An exposed patch of leucine, valine and aromatic side chains, edged with charged groups, poses a chemical problem: a binder must cover the nonpolar surface while giving any polar group it buries a partner. Here the patch belongs to a PemK/MazF family toxin from an Actinomycetes type II toxin-antitoxin system, and the binder is a nanobody. All structures and effects on binding below are a computer model's informed guesses, not measurements.

Target: MTVTVKRGEIWRACVPYNEDPANGKERFVVVLGASPQGREEDEVVLVAPITSFGDGGRCRNGDVPILNWRNVTGLNKASWIRARRVWGANPNALVGSSPAGSVETGTMDQVLATIAEFF

Starting nanobody: QVQLVESGGGLVQAGGSLRLSCAASGRTFSNQLMAWFRQAPGKEREFVAAVFFGGIATYADSVKGRFTISRDNAKNTVFLQMNSLKPEDTAVYYCAALDLSKPGDLPERERYWGQGTQVTVSS

Here is the predicted structure of the unmutated complex.
């Protein structure tokens, strides 16, 4: 079953551990894009993880604030997109059948610009 | 491994157009960020444009509205359409790929570069 996702959507995602891919941790991610036509092994959703200061992390160079975080179900604190941690995830990593919310278009432009800057 | 081969460079008068192509050999690279960079003599290599899978693109301010990046995933090919060319666009243009197939910090990811193609814009 293919999950339909759109740029800017926020999803819960199961992120497998590198050394133990049968296990993982749920995180919020933002969708930057998806492959428009599924291909053999290259069906992917481009995502970046979301974090908050209250989890012992700190804002780093390249983190992009989610200005409308109060409107996103499940974000309880000011939150940032870790644009430097972008990767192509398997669509099956997304949890559920609908997004938790969306970021604003300007936020997505900043994420893309940050990714290009760190190329 | 990935090999990138640029083509389509040449000499063109100001106001003209060129289309660059970048053929990727090896495997399907839907998990790659594809980009064009350029380097003029005596200057640092600078970002021109990038295209993600799904066709989302971003551009340097100096080329917005004049250049268009696109990709054809079935052919593993990336294009740069350059319109309204100016003498300051003269440079060697490099195709590049950034591997997004695994999580990790961007500066630590694998990158692949082509050999470059010369673009010369005469006044």
């Amino acid at each position: 079953m293919t999950v339909t996702v759109k740029r800017g959507e926020i999803w819960r995602a199961c992120v497998p551990y590198n050394e133990d891919p049968a296990n993982g941790k749920e995180r919020f991610v933002v969708v930057l894009g998806a492959s428009p036509q599924g291909r053999e092994e290259d069906e992917v959703v481009l995502v970046a993880p979301i974090t908050s200061f209250g989890d012992g992390g700190r804002c780093r160079n390249g983190d992009v604030p989610i200005l409308n975080w109060r409107n996103v179900t499940g974000l309880n604190k000011a939150s940032w997109i870790r644009a430097r941690r972008v990767w192509g995830a398997n669509p099956n990593a997304l949890v559920g059948s609908s997004p938790a919310g969306s970021v604003e278009t300007g936020t997505m432009d900043q994420v893309l610009a940050t990714i290009a800057e760190f190329f | 491994q990935v090999q990138l081969v640029e083509s389509g460079g040449g000499l063109v008068q100001a106001g003209g157009s060129l289309r660059l192509s970048c053929a990727a050999s090896g495997r399907t690279f839907s998990n790659q960020l594809m980009a064009w960079f350029r380097q003029a003599p005596g200057k640092e290599r600078e970002f021109v444009a990038a295209v993600f899978f799904g066709g989302i693109a971003t551009y340097a301010d100096s080329v917005k509205g004049r250049f268009t990046i696109s990709r054809d995933n079935a052919k593993n090919t990336v294009f740069l359409q350059m319109n309204s060319l100016k003498p300051e666009d003269t440079a060697v243009y490099y195709c590049a790929a950034l591997d997004l197939s695994k999580p990790g910090d961007l500066p630590e990811r694998e990158r692949y570069w082509g050999q470059g193609t010369q673009v010369t814009v005469s006044s």

Residues are numbered sequentially along each chain, with no antibody numbering scheme. Each step alters the parent, the best nanobody so far, and is compared with it.

We begin with Lys102→Pro in the binder's CDR3, where the lysine only grazes target Trp87. Provided proline is present, the binder's predicted hold on the target stays about the same. Proline grazes the same tryptophan, so neither the lysine's charge nor its length seems to contribute much. The parent is unchanged.

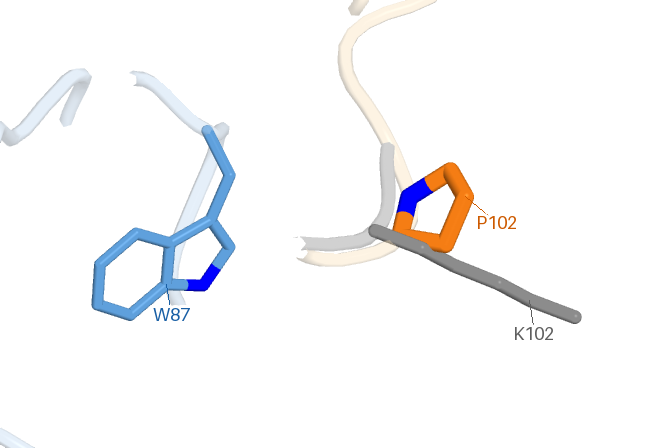
Lys102→Pro beside target Trp87, with the old side chain in gray, the new one in orange and target residues in blue. In every panel, a dashed line is a polar contact in that particular model; a bond that most other predictions lack is treated as absent in the text.

Next comes Ser30→Arg/Asn31→Phe/Lys102→Tyr. In CDR1, Ser30 has no lasting contact and Asn31 brushes target Val44, while Lys102 still grazes target Trp87. Carrying these changes, the modelled complex appears more stable than the parent. Arg30 lies against target Val44 and forms a salt bridge with target Asp42, Phe31 covers target Val44 and Gly88, and Tyr102 lightly touches target Val86 and Trp87. Binder Pro103 also gains target Pro16, and binder Arg109 a hydrogen bond to the backbone of target Arg84. Longer CDR1 side chains plausibly bury surface that the short polar ones left open, though no single change can claim the credit. All three are carried forward.

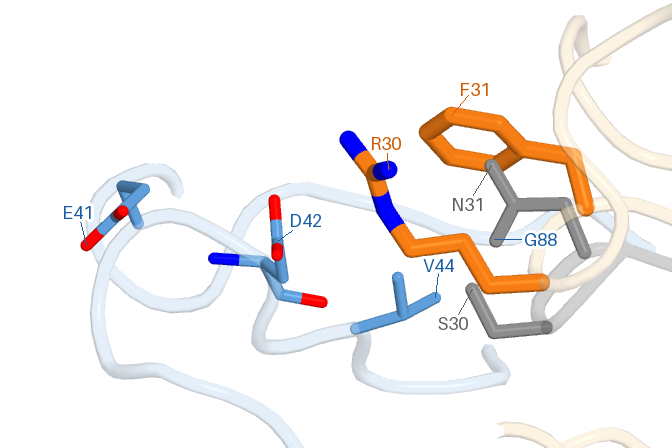
Ser30→Arg/Asn31→Phe with target Glu41, Asp42, Val44 and Gly88.

Phe53→Pro replaces a CDR2 ring that rests on target Ser35 and Val44 in this parent. Owing to this change, the complex is predicted to strengthen. Pro53 settles against target Leu46, and binder Pro107 reaches target Phe118. Some contacts go, including the Arg30 salt bridge and the packing of binder Phe47 on target Ala116, so the gain does not depend on them. A compact nonpolar ring that restricts the backbone may seat the loop better. Pro53 joins the parent.

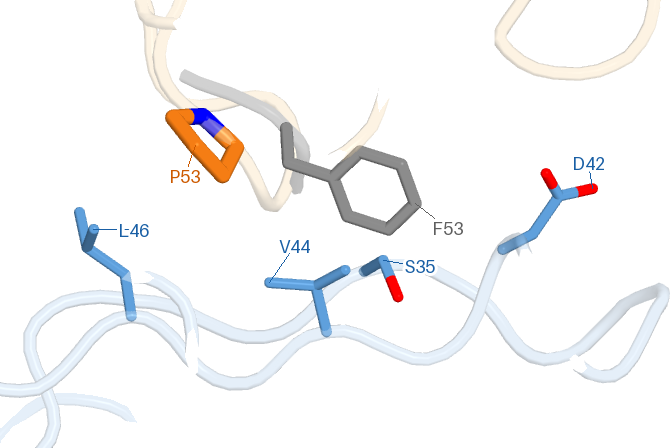
Phe53→Pro with target Ser35, Asp42, Val44 and Leu46.

In Ile56→Pro/Glu108→Asp, the CDR2 isoleucine leans on target Leu112, and the CDR3 glutamate has no regular partner. Provided both changes are present, the binder's hold is expected to tighten. Pro56 keeps target Leu112 and adds target Gly33, while framework Trp113 regains contact with target Phe119. Asp108 still has no partner. Proline may fit well beside a glycine, which leaves the target's backbone exposed, but an indirect effect of the aspartate cannot be excluded. This variant becomes the parent.

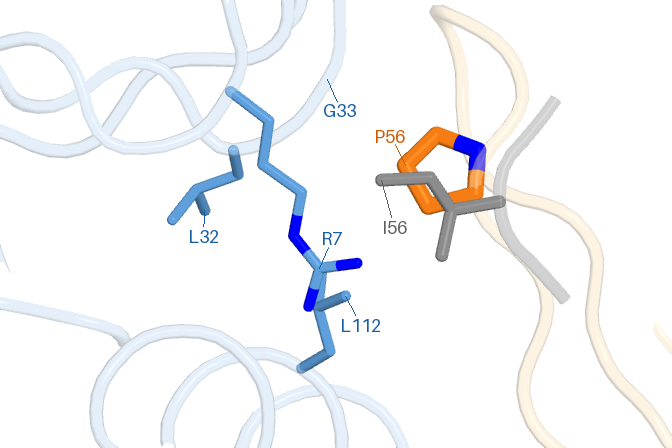
Ile56→Pro with target Arg7, Leu32, Gly33 and Leu112.

Now take Phe52→Ile/Leu98→Lys/Pro103→Tyr. In CDR2, Phe52 spans target Leu46, Leu112 and Ile115. In CDR3, Leu98 meets target Phe119, and Pro103 meets target Val15, Pro16 and Trp87. Carrying these changes, the modelled complex appears less stable than the parent. Ile52 touches target Leu32 and Leu112 but misses Leu46 and Ile115. Lys98 stays on target Phe119, bringing a charge into nonpolar surroundings, and Tyr103 extends to target Asn18 and Arg85. The missing ring and the new charge could each outweigh the tyrosine's wider reach. We keep the parent.

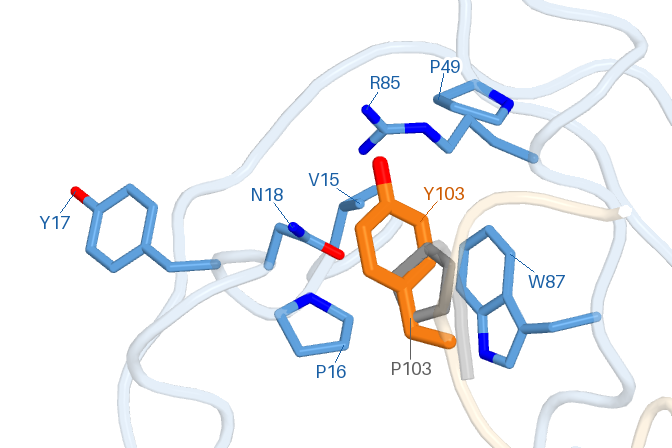
Pro103→Tyr with target Val15, Pro16, Asn18, Arg85 and Trp87.

Consider Leu33→Val/Tyr102→Phe/Arg111→Val. Leu33 in CDR1 presses on target Phe119, Tyr102 skims target Val86 and Trp87, and Arg111 in CDR3 donates a hydrogen bond to the backbone of target Phe118. Owing to these changes, the complex weakens in the prediction. Val33 still meets target Phe119, and Phe102 shifts to target Pro21, but Val111 only brushes target Phe118 and Phe119. Valine's side chain cannot donate a hydrogen bond, which is one likely cost, and the smaller residue at 33 may be another. None is retained.

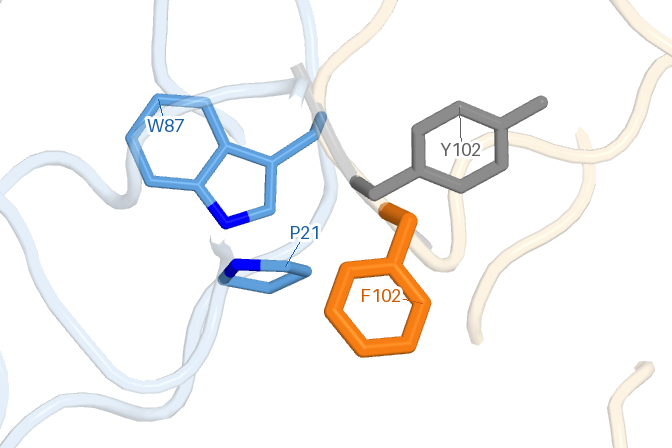
Tyr102→Phe with target Pro21 and Trp87.

Arg30→Gln/Phe52→Thr alters the arginine lying on target Val44 and the ring spanning target Leu46, Leu112 and Ile115. Provided these changes are present, the predicted hold loosens sharply. Gln30 preserves the Val44 contact, whereas Thr52 reaches only Leu46. A short, partly polar side chain probably leaves this hydrophobic cluster poorly covered, although losing the arginine's charge may contribute. The parent stands.

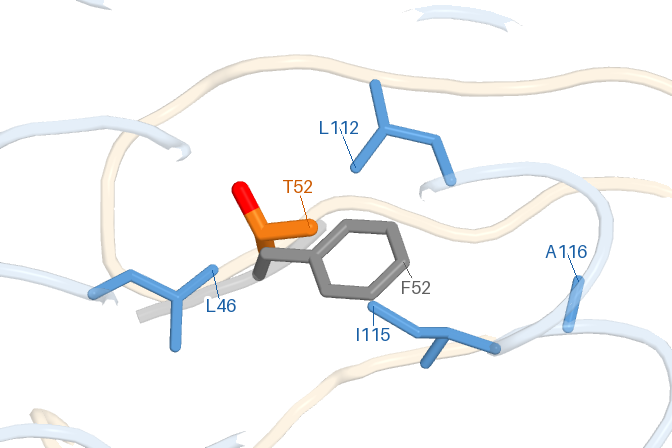
Phe52→Thr with target Leu46, Leu112, Ile115 and Ala116.

With Leu98→Ile/Pro103→Trp, we return to the leucine on target Phe119 and the proline on target Val15, Pro16 and Trp87. Carrying this pair, the modelled complex appears about as stable as the parent. Ile98 maintains the nonpolar contact, while Trp103 merely skims target Pro16 and Asn18. The backbone of binder Ser101 gains a hydrogen bond to target Trp87, and binder Arg109 loses its bond to target Arg84. Gains and losses seem to cancel, and the pair is not adopted.

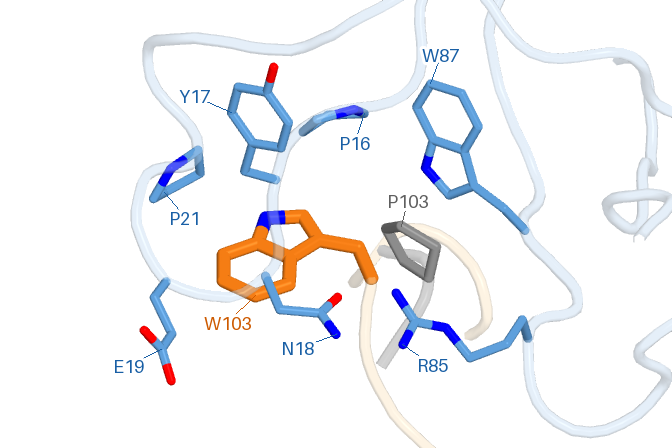
Pro103→Trp with target Pro16, Asn18, Arg85 and Trp87.

Ser101→Thr adds a methyl group to a CDR3 residue that hardly touches target Trp87 and Gly88. Owing to threonine, the predicted complex neither strengthens nor weakens appreciably. The contacts remain just as faint, so the methyl presumably finds nothing to bury. Serine stays.

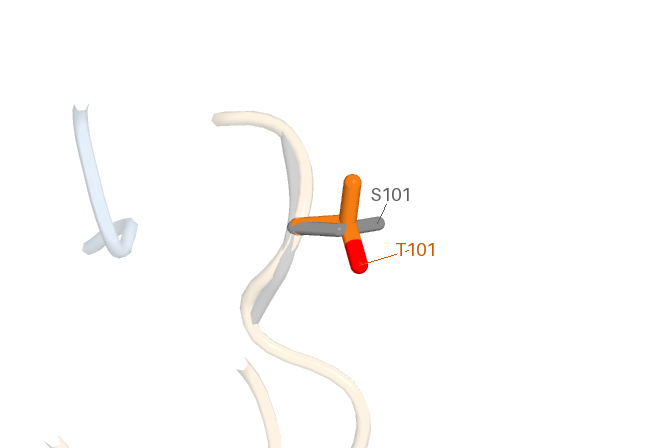
Ser101→Thr, with no target residue near enough to be drawn.

In Pro53→Tyr/Leu100→Gln, the proline now rests on target Val44 and Leu46, and the CDR3 leucine shares a backbone-to-backbone hydrogen bond with target Gly88. Provided both changes are present, the hold is expected to loosen greatly. Gln100 keeps that bond and lies against target Trp87. Tyr53 leaves both nonpolar partners for target Asp42, and binder Phe31 also loses target Val44. The Arg30 salt bridge returns without rescuing the design. A bulky ring at 53 again seems a poorer fit than proline, though the glutamine may share the blame. Both are discarded.

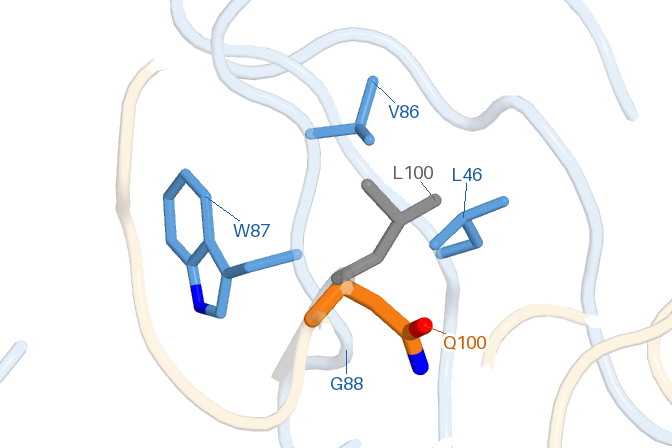
Leu100→Gln with target Leu46, Val86, Trp87 and Gly88.

Pro53→Glu/Tyr102→Phe changes that same proline on target Val44 and Leu46, along with the tyrosine skimming target Val86 and Trp87. Carrying these, the modelled complex appears less stable than the parent. Glu53 keeps only Val44, and binder Phe52 slides from target Leu112 and Ile115 toward Val44 and Gly88. Phe102 meets target Pro16, Tyr17, Asn18 and Pro21. A carboxylate beside nonpolar residues may displace CDR2, and the new contacts at the rim apparently do not compensate. The parent remains.

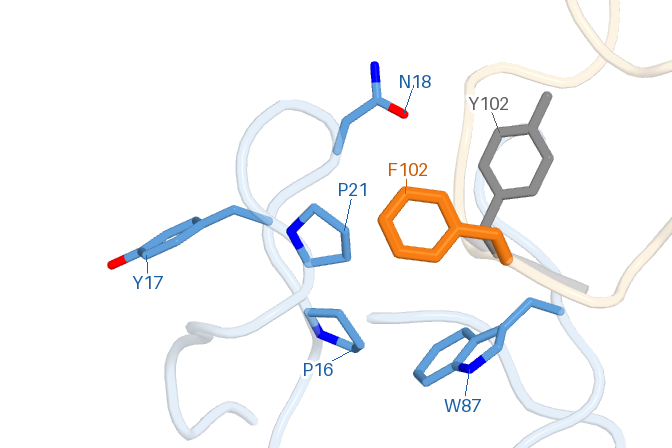
Tyr102→Phe with target Pro16, Tyr17, Asn18, Pro21 and Trp87.

Tyr102→Leu/Gly104→Ser involves two lightly engaged CDR3 residues, the tyrosine near target Val86 and Trp87 and the glycine near target Asn18, Arg84 and Arg85. Owing to this pair, the predicted complex shifts little in stability. Leu102 finds target Pro21 and the backbone of Ser104 hydrogen-bonds to target Asn18, while binder Trp113 loses target Phe119. These rim contacts seem to offer little net benefit, and neither change is kept.

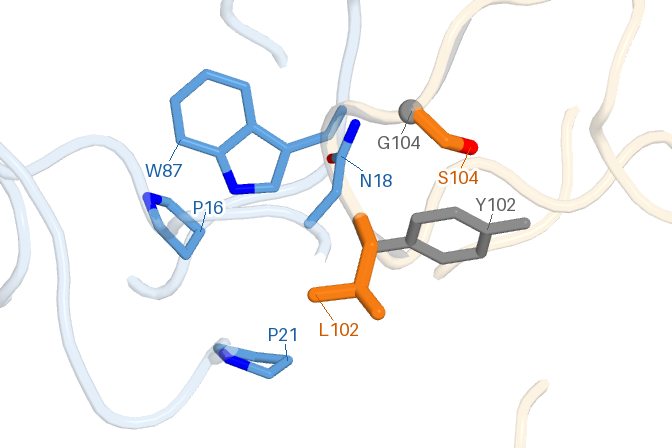
Tyr102→Leu/Gly104→Ser with target Pro16, Asn18, Pro21 and Trp87.

Now consider Phe52→Leu/Ser101→Trp/Asp105→Thr. Phe52 covers target Leu46, Leu112 and Ile115, Ser101 grazes target Trp87 and Gly88, and Asp105 in CDR3 forms a salt bridge with target Arg84. Provided these changes are present, the predicted hold loosens markedly. Leu52 falls short of Ile115, Trp101 only brushes Gly88, and Thr105 offers Arg84 a neutral hydrogen bond. Binder Arg30 and Phe31 also lose contacts. Thinner packing and the missing ion pair are both plausible causes. We stay with the parent.

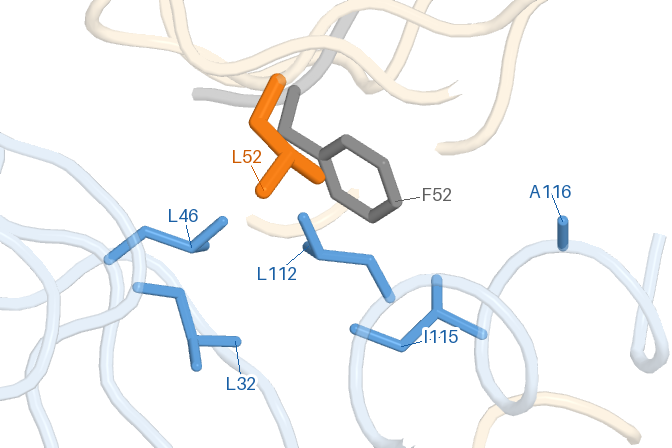
Phe52→Leu with target Leu32, Leu46, Leu112, Ile115 and Ala116.

Leu98→Phe/Pro103→Tyr/Arg109→Met lies wholly in CDR3. Leu98 touches target Phe119, Pro103 touches target Val15, Pro16 and Trp87, and Arg109 hydrogen-bonds to the backbone of target Arg84 and Val86. Carrying these changes, the modelled complex appears far less stable than the parent. Tyr103 adds a hydrogen bond to target Arg85, but Met109 has no lasting contact. Phe98 stays on target Phe119, while binder Ala96 and Trp113 lose it. Methionine cannot replace arginine's hydrogen bonds, and the larger ring at 98 may crowd the pocket. The changes are dropped.

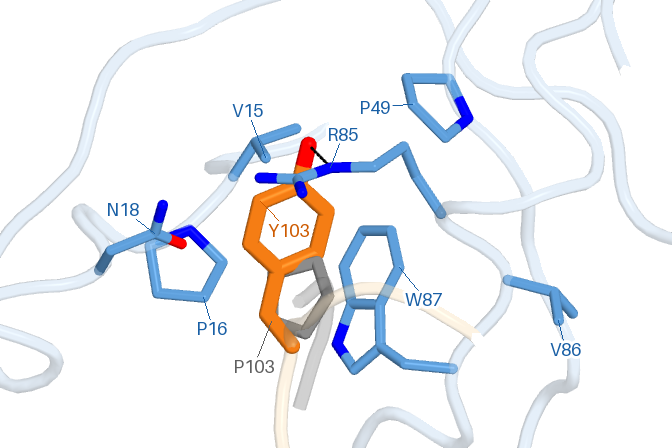
Pro103→Tyr with target Val15, Pro16, Arg85, Val86 and Trp87.

In Leu100→Gly/Tyr102→Leu/Arg111→Gly, Leu100 pairs its backbone with target Gly88, Tyr102 skims target Val86 and Trp87, and Arg111 bonds to the backbone of target Phe118. Owing to these changes, the complex is predicted to weaken severely. The model cannot place this variant reliably, so there are no new contacts to interpret. Since Leu102 was tolerated earlier, suspicion falls on the glycines, which remove side chains and may make CDR3 too flexible. The parent is retained.

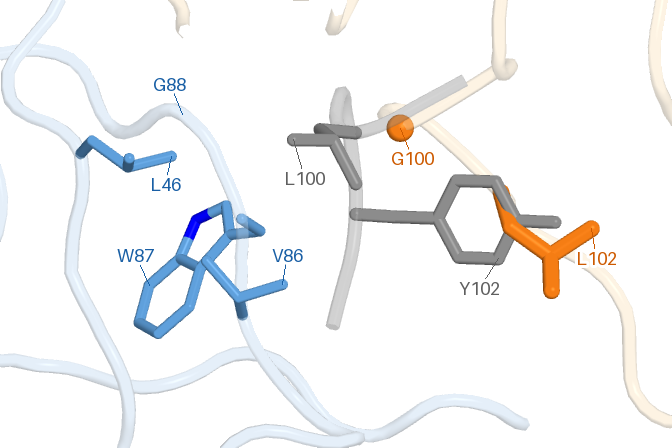
Leu100→Gly/Tyr102→Leu, superimposed on the parent's pose, with target Leu46, Val86, Trp87 and Gly88.

The best design overall comes from the fourth step and carries Ser30→Arg/Asn31→Phe/Phe53→Pro/Ile56→Pro/Lys102→Tyr/Glu108→Asp. It is predicted to bind far better than the starting nanobody, and its interface is modelled with confidence.

Final nanobody: QVQLVESGGGLVQAGGSLRLSCAASGRTFRFQLMAWFRQAPGKEREFVAAVFPGGPATYADSVKGRFTISRDNAKNTVFLQMNSLKPEDTAVYYCAALDLSYPGDLPDRERYWGQGTQVTVSS

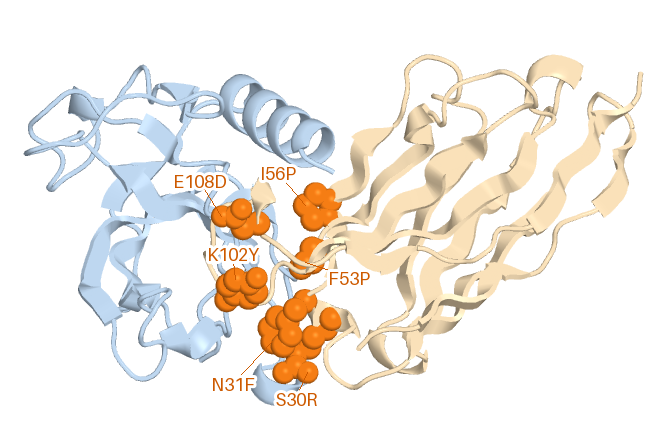
The whole final complex, with the target in pale blue, the binder in pale orange and side chains that differ from the start as orange spheres.

For this target, the predictions favor close nonpolar packing in two regions. Target Phe119 sits among binder Leu33, Ala35, Phe37, Ala96, Leu98 and Trp113, and a medium aliphatic residue suits position 98. Target Val44, Leu46, Leu112 and Ile115 are best covered by phenylalanine at binder position 52 and proline at 53, flanked by Arg30, Phe31 and Pro56. Along target residues 84 to 88, the favored designs keep an acid at binder position 105 facing Arg84 and backbone pairing through Leu100 and Leu106. They also keep arginines at 109 and 111 as hydrogen-bond donors to the target's backbone.

Binder positions 101 to 104 tolerate some variation, but added contacts with the target's rim at residues 16 to 21 bring no clear gain. The predictions argue against a smaller residue at binder position 52, bulk or charge at 53, lysine or phenylalanine at 98, glycines at 100 and 111, and loss of Asp105, Arg109 or Arg111. Most of these warnings come from combined changes, so the share belonging to each position remains an inference.